Q: A tyrosine on a strand, beside a helix rich in charged and polar residues, marks this site on a RusA family crossover junction endodeoxyribonuclease. The binder is a 91-residue minibinder.

The target sequence is MEIETIYGQVIAKANNYQAVPGKDGQKRIIKNDRIREYEKSFCLQCKKYRGRRISGRFKLFIRVWHGSIRFDLDNALKTILDCLQMVEAITNDSLCFEIHAEKRIDQRNPRVEFGLEEINEQKNIFSQNKAI

The starting binder is MSEEERRKREERAKNRPKELIELFREVLGISEEEANEFYDWLYENFPPLFAALRVQYLGDDATEEDKKAAKELVKELGKKFRKWKKEKEKQ

Modelled complex:
């Protein structure tokens, strides 16, 4: 299984909004473009898996190196699957049947390391019982 | 600027890749001092895109097409940097 590394802190959809002080002293919510910046960064970096168009059921193996412990592992997975579909590594993220994921901390070099495997399950459940 | 922020910038300065600083000077037509300022500004304000830029230009597997794309990204981010400096000067 090939492993690809994408550098940069994974940004989740929840990180697209922040509260800032308004002139009247009330908080207001603004949307920022952080997830779009991450998606662009992913598309610029992805080479090994770009365009493979894995069309069967697949497993995602992933290690997410967050810049701080406050970032959640599960929020990052949705972003990565979306990015994999954008670069045509996979045809449809709904075909992800297994995820093997780890969270690690590296404040100086946040990144994600991942690999994909197609699922080829063939079971011969009646090979021993063919006569009966 | 806080002492912690100064310390972080001084530590980064020891490890700024010379090749990247020269790229900024060449593409943007700026001084070494301003190229160092641009580096810190990118690191602080555009971390995901800056990560991509370093890989595209300095990565072991960087192709000539990657380096061309890196130059275009530098031009794009350089426009944002100049706009940011102009807005800061109005204050």

How do they meet?

A: The binder's fourth helix lies against the target's Tyr7 and the helix running from Glu37 to Gln45. Its fifth helix forms salt bridges with target Lys40 and Lys47. All structures and mutation effects here are computed, not measured.

Q: What happens with the binder's phenylalanine 46 to tyrosine, alanine 52 to glutamate and valine 55 to phenylalanine?

A: This mutant is predicted to be very harmful, leaving no reliable binding arrangement. In the starting design, loop residue Phe46 rests on target Glu37. On the fourth helix, Ala52 nestles against target Ser41, Leu44 and Gln45, and Val55 meets Tyr7. All three side chains grow, so crowding is plausible, but no single mutation can be blamed.

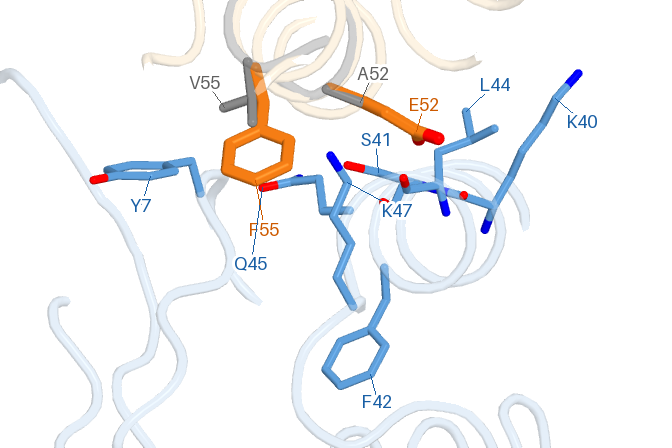
Alanine 52 to glutamate and valine 55 to phenylalanine, overlaid on the earlier pose near target Tyr7, Ser41 and Leu44, with old side chains gray, new ones orange and target residues blue. Only one of the repeated predictions is pictured each time, with dashes for its possible hydrogen bonds; the discussion ignores those that don't recur across predictions.

Q: And proline 48 to lysine?

A: It is predicted to be severely harmful. Pro48, early in the fourth helix, lies against target Tyr38 and hydrogen bonds to Ser41 through its backbone. With lysine, the complex becomes uncertain. A long, charged side chain may be hard to accommodate there.

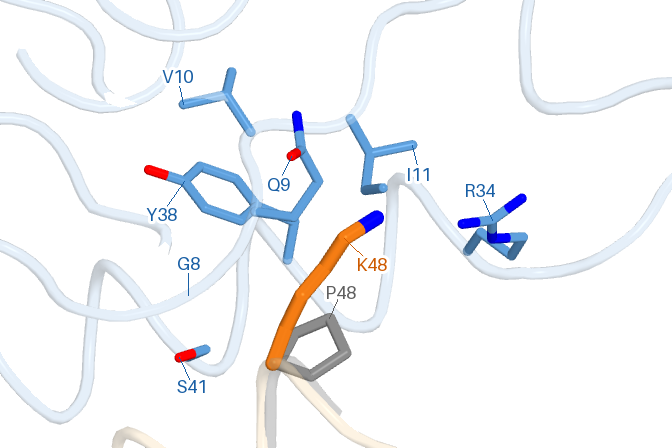
Proline 48 to lysine, overlaid on the earlier pose near target Arg34, Tyr38 and Ser41.

Q: What about phenylalanine 46 to histidine, alanine 52 to methionine and aspartate 61 to leucine?

A: Together they are predicted to be very harmful, and no dependable pose emerges. They alter the contact with target Glu37, enlarge the snug Ala52, and replace a loop aspartate whose backbone hydrogen bonds to target Lys47. Their effects cannot be separated.

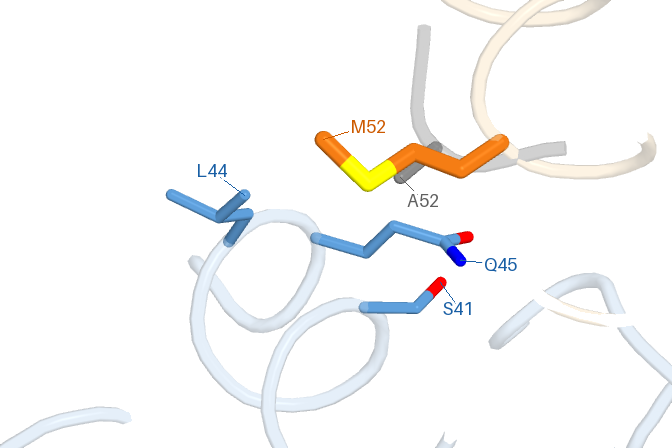
Alanine 52 to methionine, with target Ser41, Leu44 and Gln45.

Q: How does tryptophan 41 to phenylalanine fare?

A: This mutation is predicted to be helpful, and the mutant becomes the running best. Neither ring, on the binder's third helix, makes lasting contact with the target, though binder Pro48 now also reaches target Glu37. The smaller ring may let the binder's helices settle differently, an indirect effect the contacts cannot confirm.

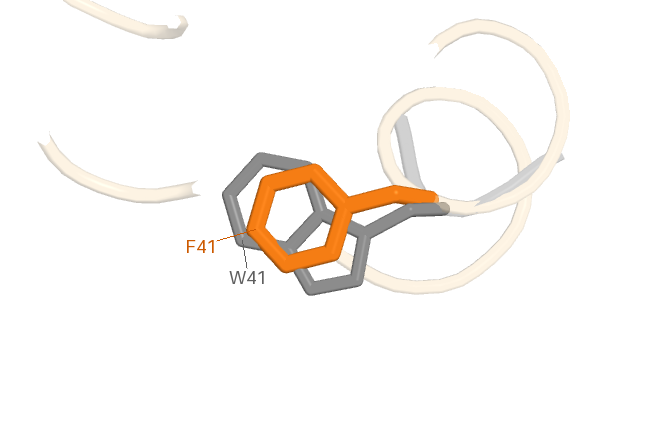
Tryptophan 41 to phenylalanine, with the old binder overlaid on the new pose and no target residue near enough to draw.

Q: On that background, what of proline 48 to aspartate, alanine 51 to leucine and alanine 52 to glutamate?

A: The combination is predicted to be strongly harmful, with no trustworthy pose. In the running best, Pro48 touches target Glu37 and Tyr38, its helix neighbor Ala51 grazes Tyr7, Gly8 and Gln45, and Ala52 sits against the target helix. Two new acids near Glu37 could be repelled, and the added bulk may not fit.

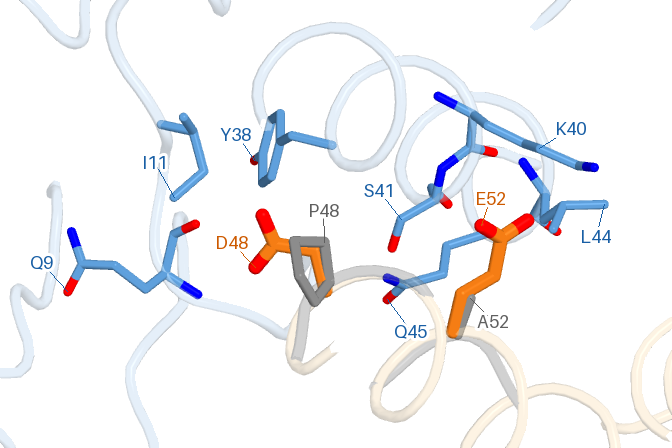
Proline 48 to aspartate and alanine 52 to glutamate, overlaid on the earlier pose near target Tyr38, Ser41 and Leu44.

Q: And asparagine 45 to glutamine, leucine 49 to arginine and glutamine 56 to histidine?

A: These too are predicted to be very harmful, and the binder's placement becomes uncertain. Its Asn45, on the third helix, only brushes target Glu37, as its Gln56, on the fourth, brushes Leu44. Leu49, also on the fourth, lies firmly against target Glu37 and Lys40. That makes it the likeliest suspect, though this mutant does not isolate it.

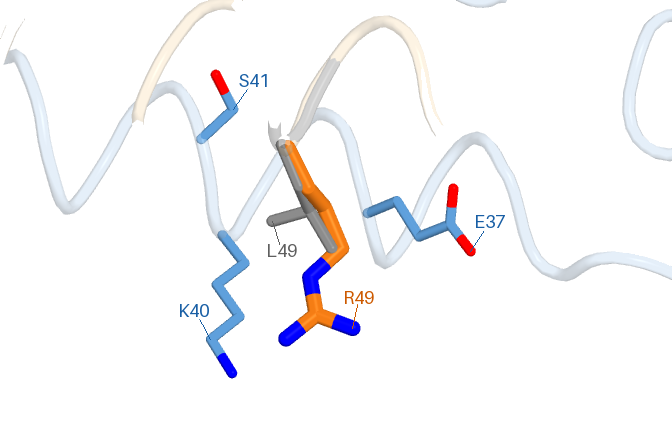
Leucine 49 to arginine, overlaid on the earlier pose near target Glu37, Lys40 and Ser41.

Q: What does lysine 8 to arginine do?

A: It is predicted to be harmless, ranking about level with the running best, and is not kept. This position on the binder's first helix keeps its positive charge and has no persistent target contact either way.

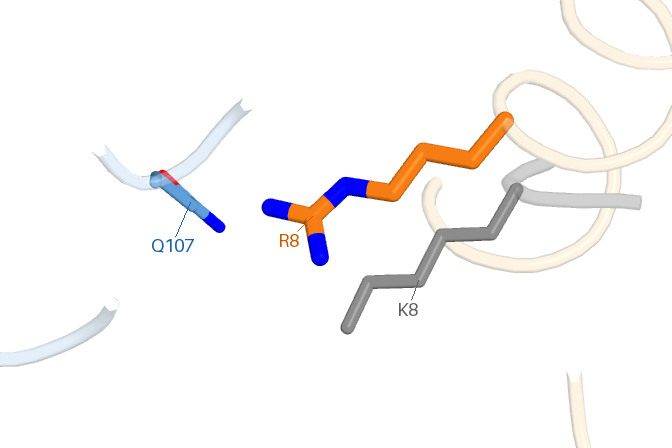
Lysine 8 to arginine, with target Gln107.

Q: What about alanine 52 to glutamine?

A: On its own, it is predicted to be severely harmful. Alanine's methyl group fits against target Ser41, Leu44 and Gln45, whereas glutamine yields no credible complex. Since the mutants carrying glutamate or methionine here also lose their pose, the likely problem is size more than polarity.

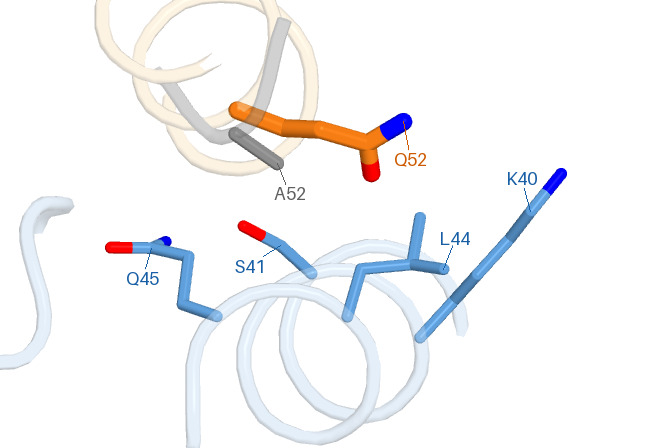
Alanine 52 to glutamine, with target Lys40, Ser41, Leu44 and Gln45.

Q: And leucine 49 to methionine?

A: The mutation is predicted to be very harmful. Methionine keeps leucine's contacts with target Glu37 and Lys40 and adds Leu44, while binder Ala52 loses touch with Gln45. These shifts do not explain so large a drop. Perhaps a flexible, unbranched chain holds this spot less well.

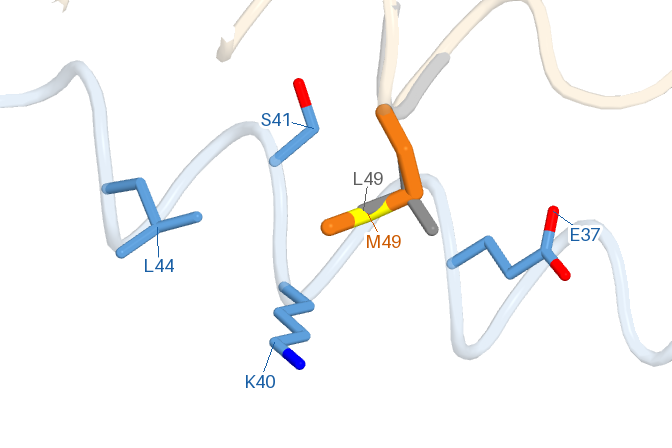
Leucine 49 to methionine, with target Glu37, Lys40, Ser41 and Leu44.

Q: What of leucine 49 to threonine?

A: Threonine is also predicted to be strongly harmful, and it gives no reliable pose. Leucine can cover the hydrocarbon stems of target Glu37 and Lys40, which offer nonpolar surface despite their charged tips. Threonine is probably too short and polar for that.

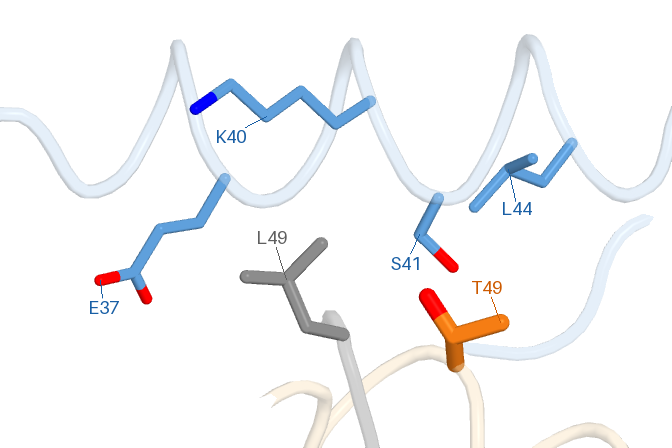
Leucine 49 to threonine, with target Glu37, Lys40, Ser41 and Leu44.

Q: And leucine 49 to arginine by itself?

A: It is predicted to be very harmful even without its earlier companions, leaving the complex undefined. Arginine could in principle pair with target Glu37, but it also brings positive charge beside Lys40. The position seems to favor leucine's compact, nonpolar shape.

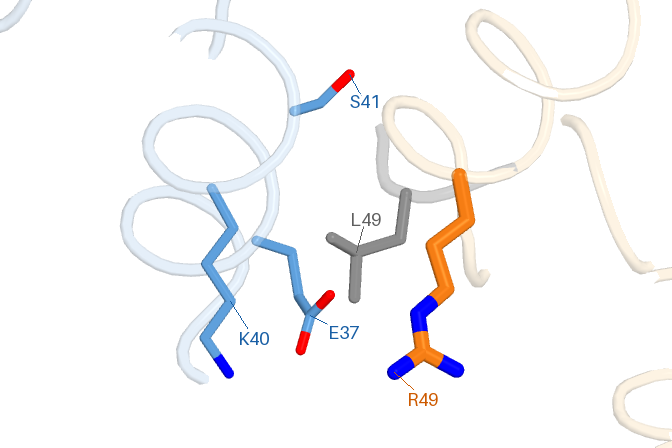
Leucine 49 to arginine, with target Glu37, Lys40 and Ser41.

Q: How about aspartate 61 to arginine?

A: This one is predicted to be harmful, though less drastically. In the running best, the loop aspartate only skims target Lys47. Arginine comes close to the target's Lys48, so repulsion between positive charges is a reasonable explanation.

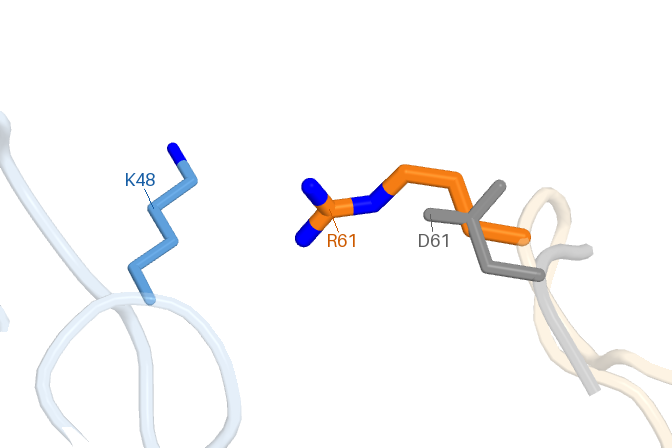
Aspartate 61 to arginine, with target Lys48.

Q: What follows from aspartate 66 to tyrosine, leucine 73 to threonine and glutamate 76 to arginine?

A: The mutant is predicted to be severely harmful and has no dependable pose. All three sit on the fifth helix, where Asp66 pairs with target Lys47, Glu76 pairs with Lys40, and Leu73 lightly touches Lys40 and Leu44. Removing both acids and reversing one charge probably matters, but the individual contributions are unknown.

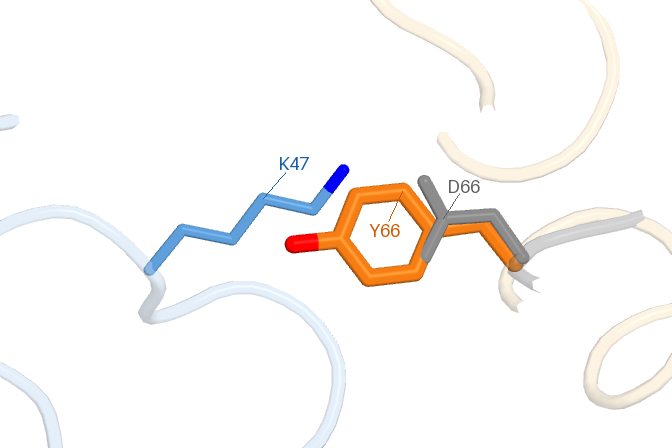
Aspartate 66 to tyrosine, overlaid on the earlier pose near target Lys47.

Q: And alanine 51 to threonine?

A: It is predicted to be helpful, and joins Phe41 in the running best. Alanine only grazes target Tyr7, Gly8 and Gln45, whereas threonine rests properly against Tyr7. Binder Val55 also gains contact with target Gln45 as Ala52 loses it. A small branched side chain seems to fill spare room beside the tyrosine.

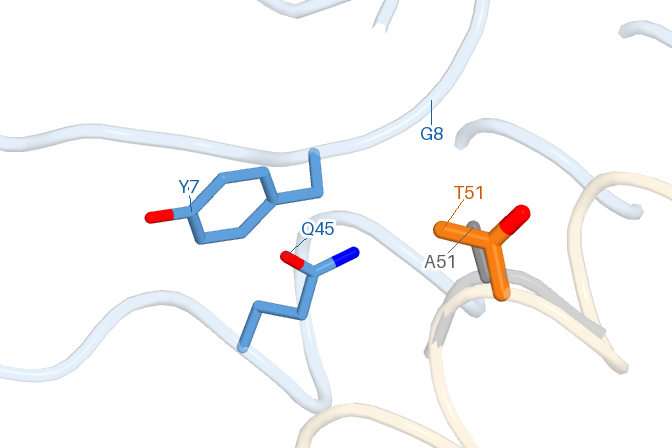
Alanine 51 to threonine, with target Tyr7, Gly8 and Gln45.

Q: What about leucine 73 to tryptophan?

A: Tryptophan is predicted to be very harmful. It makes fuller contact with target Lys40 and Leu44 than leucine does, so the contacts alone do not account for the result. The large ring may strain the surrounding fit, and more contact need not mean a better interface.

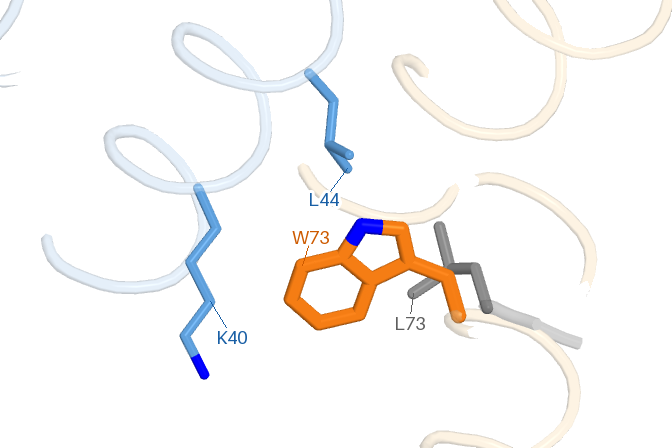
Leucine 73 to tryptophan, with target Lys40 and Leu44.

Q: And valine 55 to serine?

A: That is predicted to be strongly harmful. Valine sits against target Tyr7 and Gln45, while serine hardly reaches either. Trading two methyl groups for a hydroxyl probably removes useful nonpolar cover from the tyrosine ring.

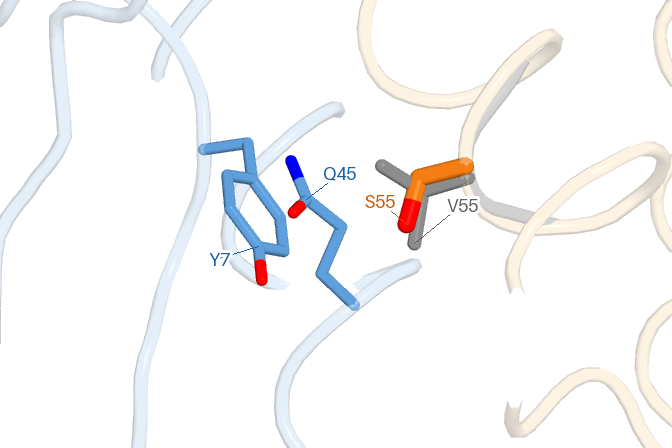
Valine 55 to serine, with target Tyr7 and Gln45.

Q: What happens with asparagine 36 to aspartate, proline 48 to phenylalanine and leucine 49 to phenylalanine?

A: The set is predicted to be harmful, though not severely. Position 36, on the third helix, stays clear of the target. Binder Phe48 keeps proline's contacts with target Glu37, Tyr38 and Ser41, loses Arg34, and reaches Gln9 and Ile11. Phe49 still lies on Glu37 and Lys40, and both new residues add backbone hydrogen bonds to Glu37. These gains leave the decline unexplained, though two bulky rings may be an awkward fit.

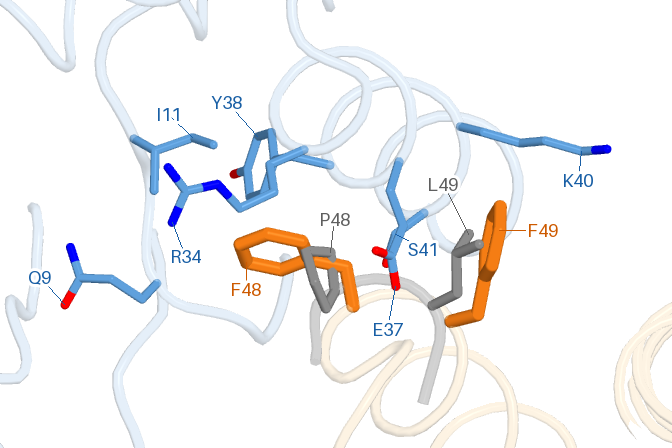
Proline 48 to phenylalanine and leucine 49 to phenylalanine, with target Gln9, Ile11, Glu37, Tyr38 and Lys40.

Q: And glutamate 22 to aspartate, proline 48 to alanine and glutamine 56 to leucine?

A: This mutant is predicted to be helpful, and all three mutations enter the running best. Position 22, on the second helix, has no lasting target contact, and Leu56 touches target Leu44 more lightly than glutamine does. Ala48 gives up proline's contacts with target Arg34 and Tyr38, keeps those with Glu37 and Ser41, and adds a backbone hydrogen bond to Glu37. Binder Leu49 gains contact with Ser41, and Leu73 settles against Leu44. Unlike proline, alanine has a backbone NH to donate, which may let the helix seat better, but no mutation can be credited alone.

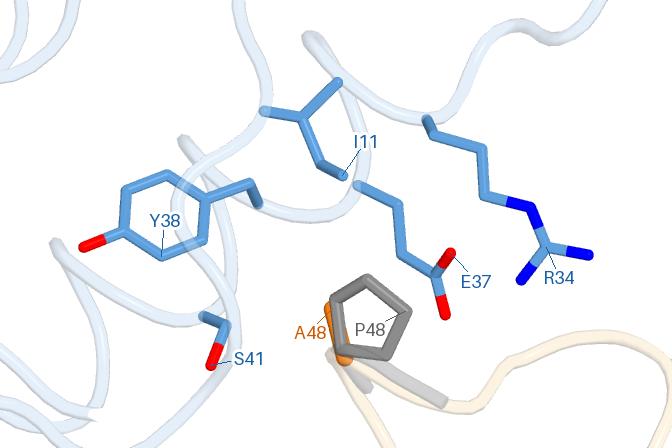
Proline 48 to alanine, with target Arg34, Glu37, Tyr38 and Ser41.

Q: Which design is best overall?

A: The one just described, which carries Asp22, Phe41, Ala48, Thr51 and Leu56. It is predicted to be far better than the start, with a confidently modelled interface.

Its sequence is MSEEERRKREERAKNRPKELIDLFREVLGISEEEANEFYDFLYENFPALFTALRVLYLGDDATEEDKKAAKELVKELGKKFRKWKKEKEKQ

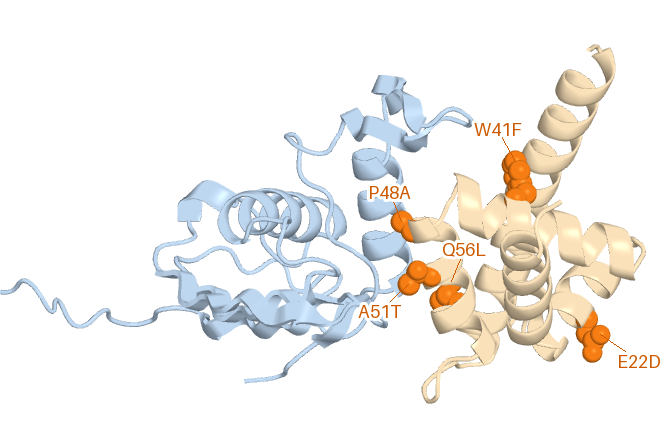
The whole final complex, with the target pale blue, the binder pale orange and side chains that differ from the start as orange spheres.

Q: What does this target want from a binder?

A: The predictions favor a closely seated helix of small and medium, mostly nonpolar side chains. On the binder, that means leucine at 49 across target Glu37, Lys40 and Ser41, alanine at 52 against Ser41 and Leu44, and threonine at 51 with valine at 55 against Tyr7. Alanine at 48, with backbone hydrogen bonds to Glu37 and Ser41, is favored as part of a combination.

Around that center, the best design keeps Phe46 on target Glu37, Pro47 on Arg34 and Leu73 on Leu44, while the acids Asp66 and Glu76 pair with Lys47 and Lys40. Away from the interface, phenylalanine is preferred to tryptophan at binder position 41.

The predictions argue against charge at binder position 48, replacing Leu49, enlarging Ala52, a small polar residue at 55, tryptophan at 73, and positive charge facing the target's lysines.